# Side-chain edits in a minibinder designed against phospholipase A2

The target was phospholipase A2 (isozymes PA3A/PA3B/PA5) from Heloderma suspectum.

Target sequence: GAFIMPGTLWCGAGNAASDYSQLGTEKDTDMCCRDHDHCENWISALEYKHGMRNYYPSTISHCDCDNQFRSCLMKLKDGTADYVGQTYFNVLKIPCFELEEGEGCVDWNFWLECTESKIMPVAKLVSAAPYQAQAETQSGEGR

Starting binder sequence: GYEEKIKELDMLKELVKQSEDEEIKMRYVNKMIDIILEIKKDNPGNIKLKKFLFERYGDLLAEQLGLTPQEIYDIVVNQ

Predicted starting complex, target first:
């Protein structure tokens, strides 16, 4: 089964929410994850999309989504948010992608050799930017 | 049905094993990926079929893609 961070419904592989408005007890962190899960531009594990195959074992998202996600988590200055961010960006090192006009393959022969290309938006991988923990080591009560 | 696709997967698996050219091997692997994802999309609730695909093709895919067997299992069976 898919792991989801305790106290959240949206932070992990998949989600446990019954609808969009539902949040776990870690409400602020979960809102960041919920927004990220609703990114409109993503490529599933091993899927070919936007002229590129995602060879990562997880979904990769457009860099706008990952940048917003990182910023959302960092603003909370919270241990749970920092754990989620460190796991995604520092441990798993999940990349994002940008779309750039480029030559993308649109037709293949039986053996997946490209036989026709056109200028189209093509995904380009961008390495994960490090997440910097924002919570104090002495806990949120000491903040 | 998926039976024809499994015959194609078996053929591609053997082509990967026999190839010495990494670029050509990767073309065969990418076709295997496409077929497996299509089988999964066409049979979304068939867990037995997904486990069969992992058992038969998972180790080769893990080796060729540089992923762990558990990562392949999660993609093929749990997603």
């Amino acid at each position: 089964g898919a792991f989801i961070m305790p106290g959240t419904l949206w932070c992990g592989a998949g989600n446990a929410a019954s609808d969009y408005s539902q949040l776990g007890t870690e409400k602020d962190t979960d809102m960041c994850c919920r927004d990220h899960d609703h990114c409109e531009n993503w490529i599933s594990a091993l899927e070919y999309k936007h002229g590129m195959r995602n060879y990562y074992p997880s979904t990769i998202s457009h860099c706008d989504c990952d940048n917003q996600f990182r910023s959302c988590l960092m603003k909370l200055k919270d241990g749970t948010a920092d754990y989620v961010g460190q796991t995604y960006f520092n441990v798993l090192k999940i990349p994002c992608f940008e779309l750039e006009e480029g030559e993308g393959c649109v037709d293949w022969n039986f053996w997946l050799e490209c036989t026709e290309s056109k200028i189209m938006p093509v995904a380009k991988l961008v390495s994960a930017a490090p997440y910097q923990a924002q919570a104090e080591t002495q806990s949120g009560e000491g903040r | 049905g998926y039976e024809e696709k499994i015959k194609e997967l078996d053929m591609l698996k053997e082509l990967v094993k026999q190839s010495e050219d990494e670029e050509i091997k990767m073309r065969y692997v990418n076709k295997m990926i496409d077929i497996i994802l299509e089988i999964k999309k066409d049979n979304p609730g068939n867990i037995k079929l997904k486990k069969f695909l992992f058992e038969r093709y998972g180790d080769l895919l893990a080796e060729q893609l540089g992923l762990t067997p558990q990562e392949i299992y999660d993609i093929v069976v749990n997603q």

All structures and binding effects described here were predicted by computation, and none was measured in a laboratory.

## Helices 2 and 4 of the binder

The first candidate carried tryptophan in place of Asp34, methionine in place of Leu67 and phenylalanine in place of Ile75. It was strongly disfavored by the calculation relative to the starting sequence, which remained the working design. Asp34 had formed a salt bridge with target Arg53, Leu67 had rested against target Pro57, and Ile75 had covered target Ala45, Leu46 and Pro57. The edited binder could not be placed reliably. The lost charge pair or the added aromatic bulk may have been responsible, but no edit could be singled out.

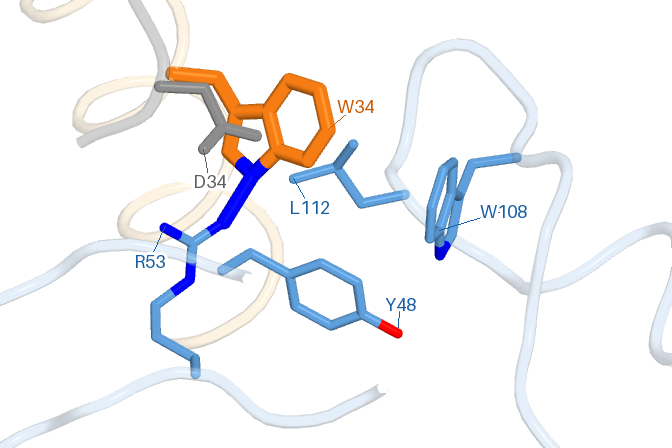
Tryptophan in place of binder Asp34, with the old side chain in gray, the new one in orange and target Tyr48, Arg53, Trp108 and Leu112 in blue. The close-ups each come from a single predicted structure, whose polar contacts are dashed; some don't hold up in repeat predictions, and the text doesn't count them.

Asparagine in place of Asp34, combined with phenylalanine in place of Ile75, was also strongly disfavored. The binder adopted a different pose, in which Asn34 hydrogen-bonded to target Glu136 and Phe75 lay against target Asn90 and Val91. Asparagine keeps roughly the shape of aspartate without its charge, so the original site may have depended on an acid facing target Arg53, on a compact side chain at binder position 75, or on both.

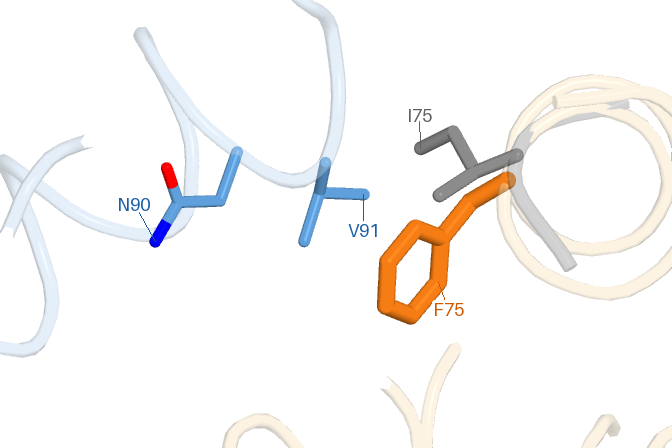
Phenylalanine in place of binder Ile75 beside target Asn90 and Val91, with the old binder laid onto the new pose.

A candidate with glutamine in place of Arg27, phenylalanine in place of Ile33 and leucine in place of Ile75 was disfavored by a wide margin. In the working design, Arg27 paired with target Glu113, Ile33 fitted against target Leu46 and Arg53, and Ile75 also touched that leucine. No dependable complex emerged after the edits. Both isoleucine replacements were still hydrophobic, so shape may have mattered, although the loss of charge at position 27 confounded the comparison.

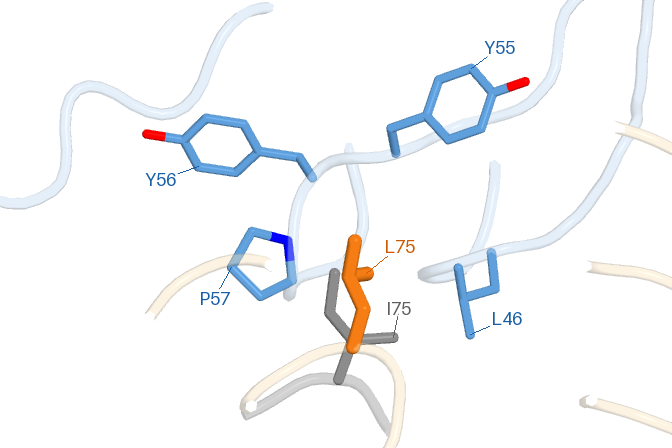
Leucine in place of binder Ile75 near target Leu46, Tyr55, Tyr56 and Pro57, with the old binder laid onto the new pose.

Asparagine in place of Arg27 with valine in place of Leu37 was neither favored nor disfavored, and was not carried forward. The salt bridge to target Glu113 gave way to contact with target Leu112, including a hydrogen bond to its backbone. Binder residue 37 only grazed the target in either form. The salt bridge therefore appeared replaceable.

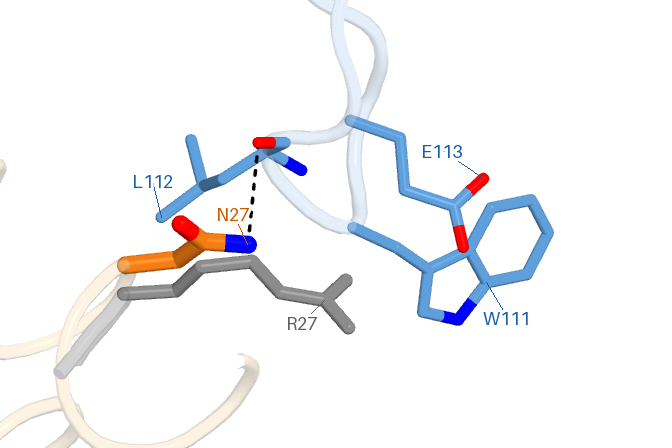
Asparagine in place of binder Arg27, with target Trp111, Leu112 and Glu113.

The calculation strongly disfavored lysine in place of Arg27 together with valine in place of Asn30 and isoleucine in place of Lys31. Asn30 had hydrogen-bonded to target Arg53 and Tyr55, and Lys31 had leaned on target Leu112. Valine's side chain cannot form such bonds, and adjacent β-branched residues tend to destabilize a helix. Either effect was plausible, but the binder's placement was too uncertain to distinguish them.

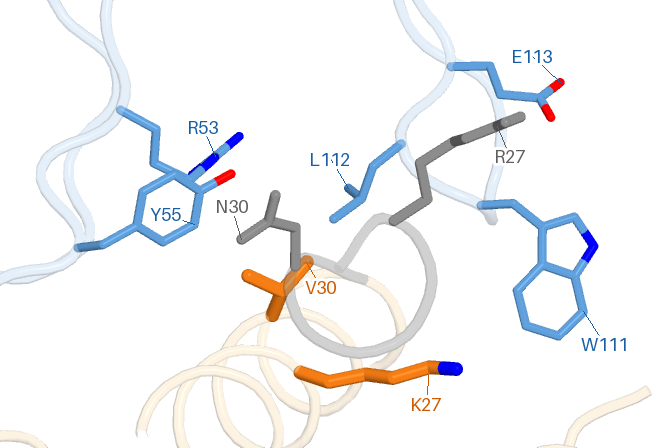
Valine in place of binder Asn30 and lysine in place of Arg27, with target Arg53, Tyr55, Trp111, Leu112 and Glu113.

## The target surface around Leu46, Arg53 and Pro57

Methionine in place of Leu67, as a single edit, was favored by the calculation and entered the working design. From its loop in the binder, leucine had reached only target Pro57, whereas methionine touched target Leu46 as well. The longer, unbranched side chain probably spanned this hydrophobic patch more easily.

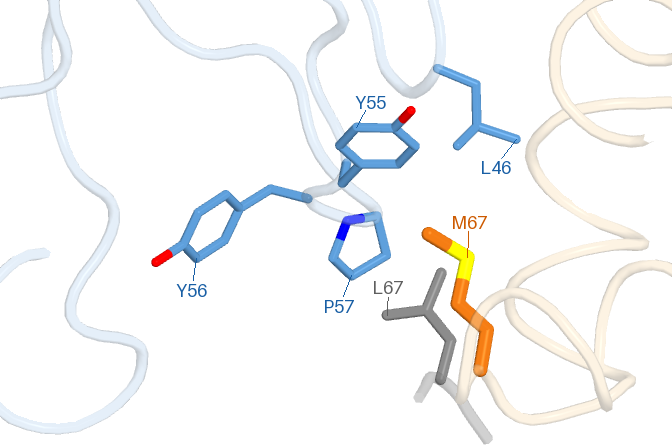
Methionine in place of binder Leu67, with target Leu46, Tyr55, Tyr56 and Pro57.

Glutamate in place of Gln18, aspartate in place of Asn30 and glutamine in place of Glu71 were together slightly favored, and all were carried forward. Asp30 kept the hydrogen bond to target Tyr55 and added a salt bridge to target Arg53, already the partner of binder Asp34. Residue 18 had no lasting contact, and residue 71 stayed against target Pro57. Elsewhere, binder Gln79 gained a hydrogen bond to the backbone of target Ala45, while binder Arg27 stopped packing against target Glu113. The new charge pair was a plausible source of the small gain, though it was not tested alone.

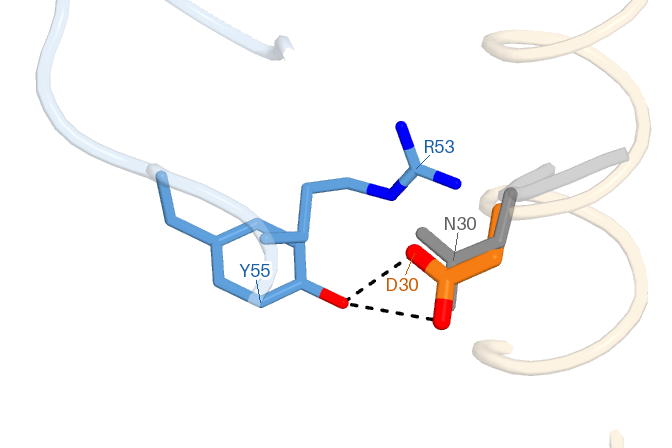
Aspartate in place of binder Asn30, with target Arg53 and Tyr55.

With aspartate in place of Ile33 and tyrosine in place of Ile75, the next candidate was heavily disfavored. Both isoleucines had made nonpolar contact with target Leu46, and without them the calculation found no convincing arrangement. A carboxylate is costly to bury against leucine, and tyrosine may have been too large for the space beside target Ala45.

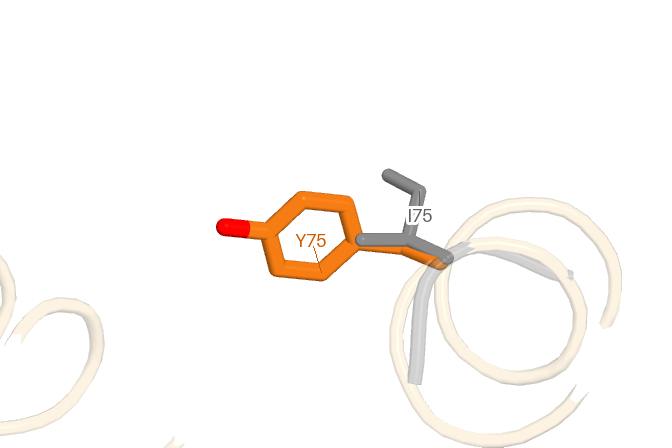
Tyrosine in place of binder Ile75, with the old binder laid onto the new pose and no target residue close enough to be drawn.

Glutamine in place of Met26, glutamate in place of Asp30 and asparagine in place of Asp74 were disfavored as a set. Gln26 hydrogen-bonded to target Tyr55, where methionine had packed. Glu30 kept the salt bridge to target Arg53 and the bond to Tyr55 but lacked a backbone hydrogen bond with the arginine, and residue 74 had no stable contact. Binder Lys31 also withdrew from target Leu112, and binder Met67 from target Leu46, so the cost may have come from generally looser packing.

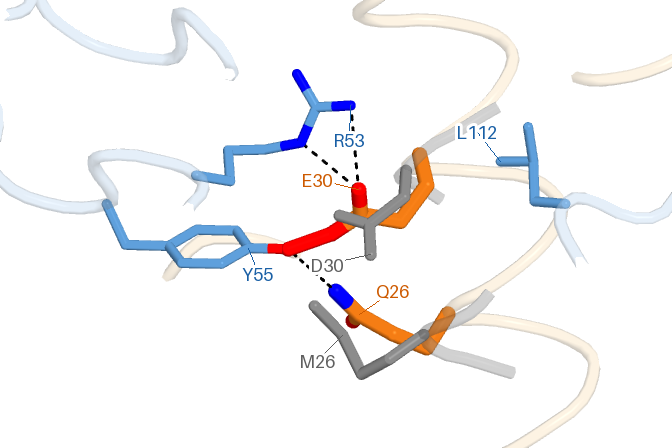
Glutamate in place of binder Asp30 and glutamine in place of Met26, with target Arg53, Tyr55 and Leu112.

## The target's Trp111 loop and the binder's position 67

Lysine in place of Arg27 with arginine in place of Tyr28 was favored by the calculation, and this candidate became the working design. Arg27 had been resting on target Leu112, which Tyr28 only brushed. Lys27 now hydrogen-bonded to that residue's backbone, and Arg28 lay against target Trp111, a suitable partner because an indole ring can accommodate both the long chain and the positive charge of arginine. Binder Glu8 and Leu12 gained contact with target Phe110, while binder Met26 eased away from target Tyr55. Broader coverage of the target's aromatic loop may explain the gain.

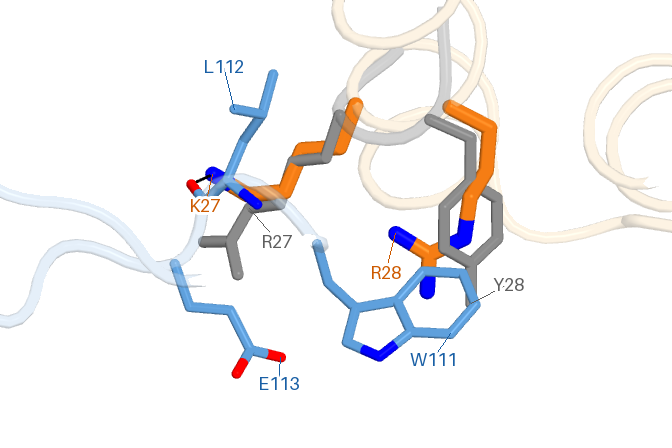
Lysine in place of binder Arg27 and arginine in place of Tyr28, with target Trp111, Leu112 and Glu113.

Restoring tyrosine in place of Arg28 and leucine in place of Met67 was disfavored. Tyr28 still met target Trp111, but Leu67 kept only target Pro57 and lost Leu46. Binder Lys27 exchanged its bond to the backbone of target Leu112 for a salt bridge with target Glu113, and binder Met26 returned to target Tyr55. The result agreed with the earlier gains, without showing which reversal cost more.

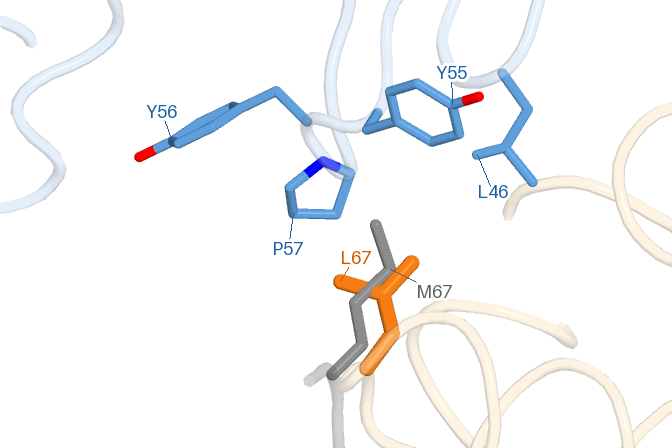
Leucine in place of binder Met67, with target Leu46, Tyr55, Tyr56 and Pro57.

The calculation was essentially indifferent to phenylalanine in place of Val29, glutamate in place of Asp30 and leucine in place of Met67, so the working design stood. Residue 29 made no persistent contact, and Glu30 preserved aspartate's interactions with target Arg53 and Tyr55. Leu67 again fell short of target Leu46, but binder Leu37 now packed there, which may have compensated. The advantage of methionine thus seemed to depend on the surrounding sequence.

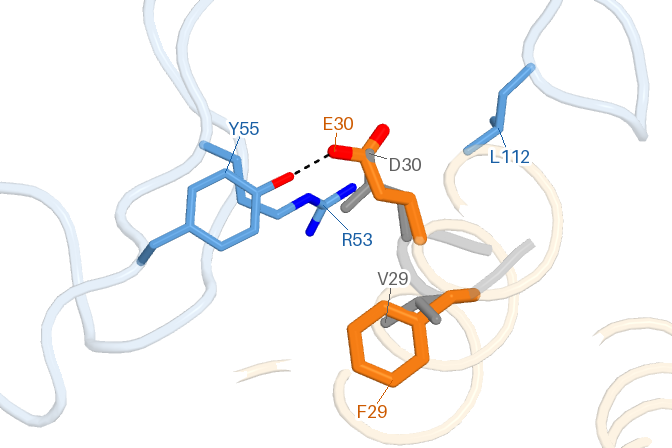
Glutamate in place of binder Asp30 and phenylalanine in place of Val29, with target Arg53, Tyr55 and Leu112.

Isoleucine in place of Arg28 was slightly disfavored. The shorter, branched side chain scarcely reached target Trp111, where binder Leu12 also took over from Leu15. Binder Met11 lost target Phe110, and binder Lys27 lost its bond to target Leu112. This single edit suggested that hydrophobicity at position 28 did not fully substitute for arginine's reach or charge.

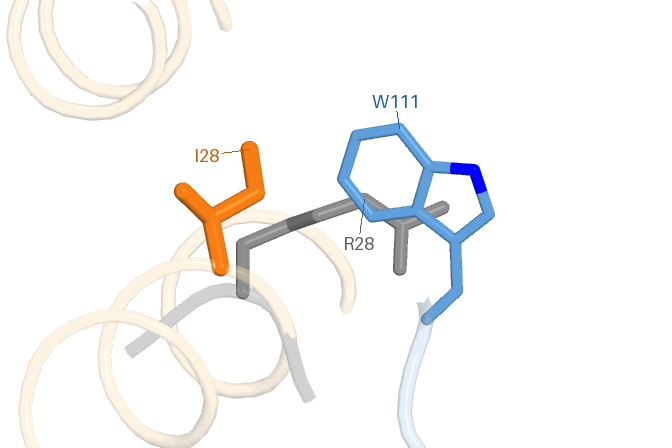
Isoleucine in place of binder Arg28, with target Trp111.

Arginine in place of Lys27 made no appreciable difference, and lysine was retained. Arginine merely skimmed target Trp111, Leu112 and Glu113, without lysine's backbone hydrogen bond, and binder Gln79 lost its bond to target Ala45. Neither bond appeared essential, which pointed to Arg28 as the likelier source of the gain when positions 27 and 28 changed together.

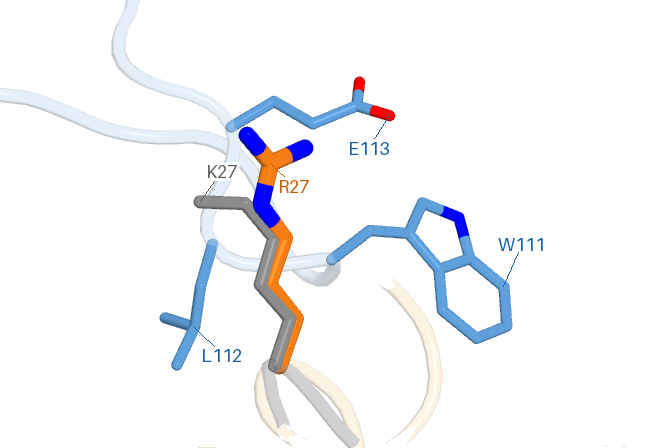
Arginine in place of binder Lys27, with target Trp111, Leu112 and Glu113.

## Helix 1, helix 2 and the binder's C-terminal end

A candidate bearing lysine in place of Leu12 and tyrosine in place of Gln71 was strongly disfavored by the calculation. Leu12 had packed against target Phe110 and Gln71 against target Pro57, and no trustworthy pose remained after the edits. Lysine may have brought charge into a nonpolar contact, or tyrosine may have crowded the proline, but the effects were not separable.

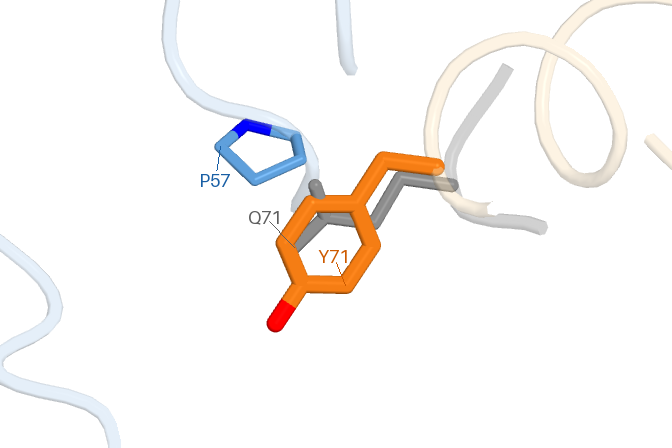
Tyrosine in place of binder Gln71, with target Pro57.

Leucine in place of Glu8 with tyrosine in place of Asp34 was disfavored. Leu8 touched target Phe110 as glutamate had, whereas Tyr34 lay against target Leu112 and offered no salt bridge to target Arg53. Binder Met11, Leu12 and Leu15 lost their packing on target Phe110 and Trp111, although binder Lys31 gained a hydrogen bond to the Phe110 backbone. Every candidate lacking Asp34 had been disfavored, suggesting that its charge mattered, though it was never edited alone.

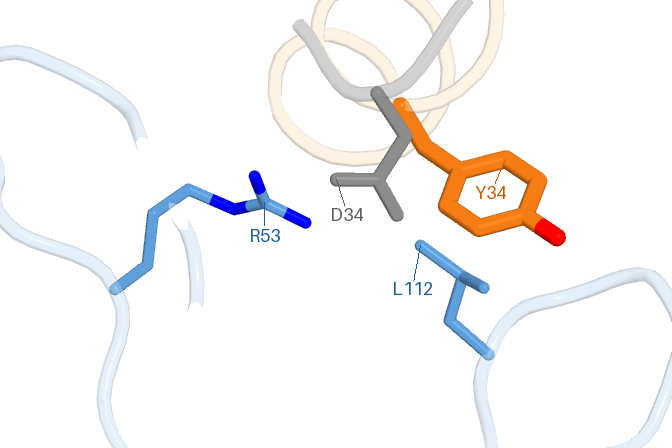
Tyrosine in place of binder Asp34, with target Arg53 and Leu112.

The calculation disfavored the combination of threonine in place of Ser19, tyrosine in place of Arg28 and isoleucine in place of Asn78. Residues 19 and 78 had no consistent target contact before or after. Tyr28 stayed on target Trp111, but binder Glu8 and Leu12 left target Phe110, and binder Lys27 again switched from target Leu112 to Glu113. Arginine may have supported the fit along this loop better than tyrosine, although indirect effects of the other edits could not be excluded.

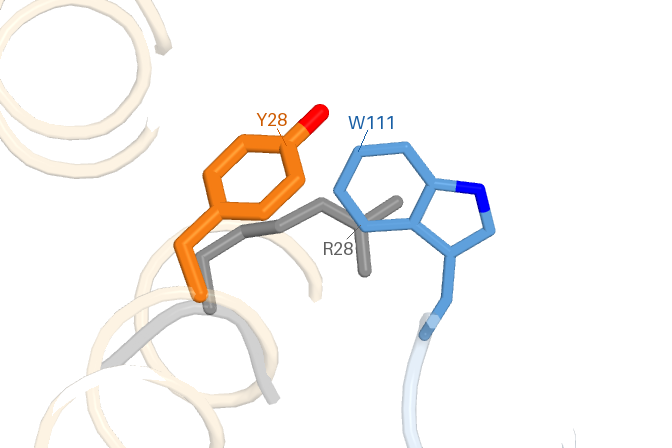
Tyrosine in place of binder Arg28, with target Trp111.

Glutamine in place of Met26 with lysine in place of Glu63 came out about level with the working design and was not adopted. Residue 26 only brushed target Tyr55 in either form, and residue 63 formed no lasting contact, which probably explained why even a charge reversal was tolerated. Added packing between binder Asp30 and target Tyr55 brought no evident benefit.

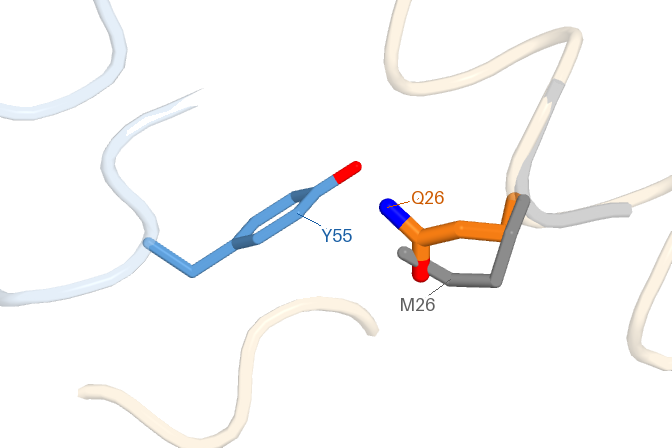
Glutamine in place of binder Met26, with target Tyr55.

Leucine in place of Gln79 was neither favored nor disfavored, and glutamine stayed. The hydrogen bond to the backbone of target Ala45 disappeared, and leucine found no steady partner. Meanwhile, binder Asp30 gained a backbone hydrogen bond with target Arg53, and binder Met67 reached target Tyr56. The terminal bond was presumably either minor or offset by these contacts.

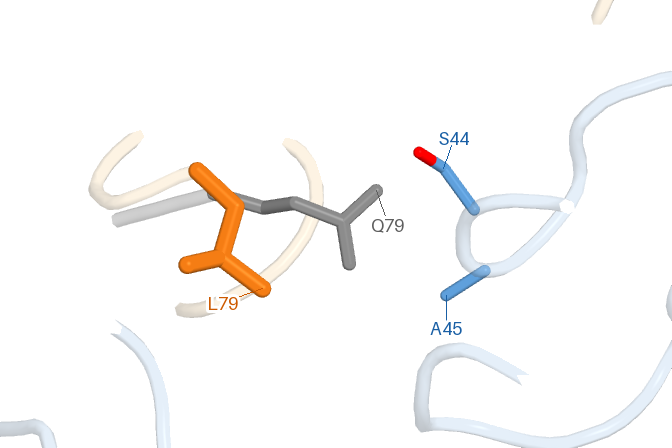
Leucine in place of binder Gln79, with target Ser44 and Ala45.

## The whole interface

The best design overall carried Glu18, Lys27, Arg28, Asp30, Met67 and Gln71 as its edited residues. It was strongly favored by the calculation over the starting binder, and its interface was predicted with confidence.

Final binder sequence: GYEEKIKELDMLKELVKESEDEEIKMKRVDKMIDIILEIKKDNPGNIKLKKFLFERYGDLLAEQLGMTPQQIYDIVVNQ

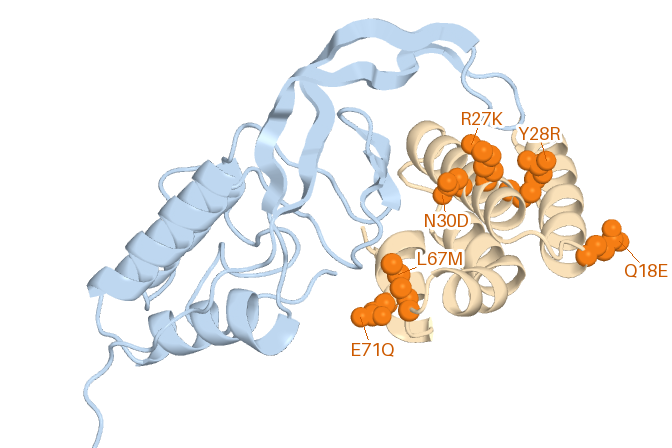
The final complex, with the target in pale blue, the binder in pale orange and the side chains that differ from the start as orange spheres.

The predictions favored a binder that engaged three regions of the target. At target Arg53, they favored acidic side chains at binder positions 30 and 34, with residue 30 also hydrogen-bonding to target Tyr55. Aspartate served at both, and glutamate at 30 was tolerated in one combination. Over target Ala45, Leu46, Tyr55 and Pro57, the favored design placed the aliphatic residues Ile33, Leu65 and Ile75, with Gln71 alongside and a flexible methionine at 67, the only edit favored on its own. Along target Phe110, Trp111 and Leu112, the predictions preferred arginine at binder position 28, accompanied by packing from Glu8, Met11, Leu12, Leu15 and Lys31.

The predictions argued against removing the acid at binder position 34, placing valine at 30, introducing charge at 12 or 33, and installing aromatic rings at 33, 71 or 75, although each warning came from combined edits. The binder's hydrogen bonds from positions 27 and 79 could be lost with little effect. Predicted binding thus appeared to rest mainly on charge pairing with target Arg53 and close packing on the two neighboring hydrophobic patches.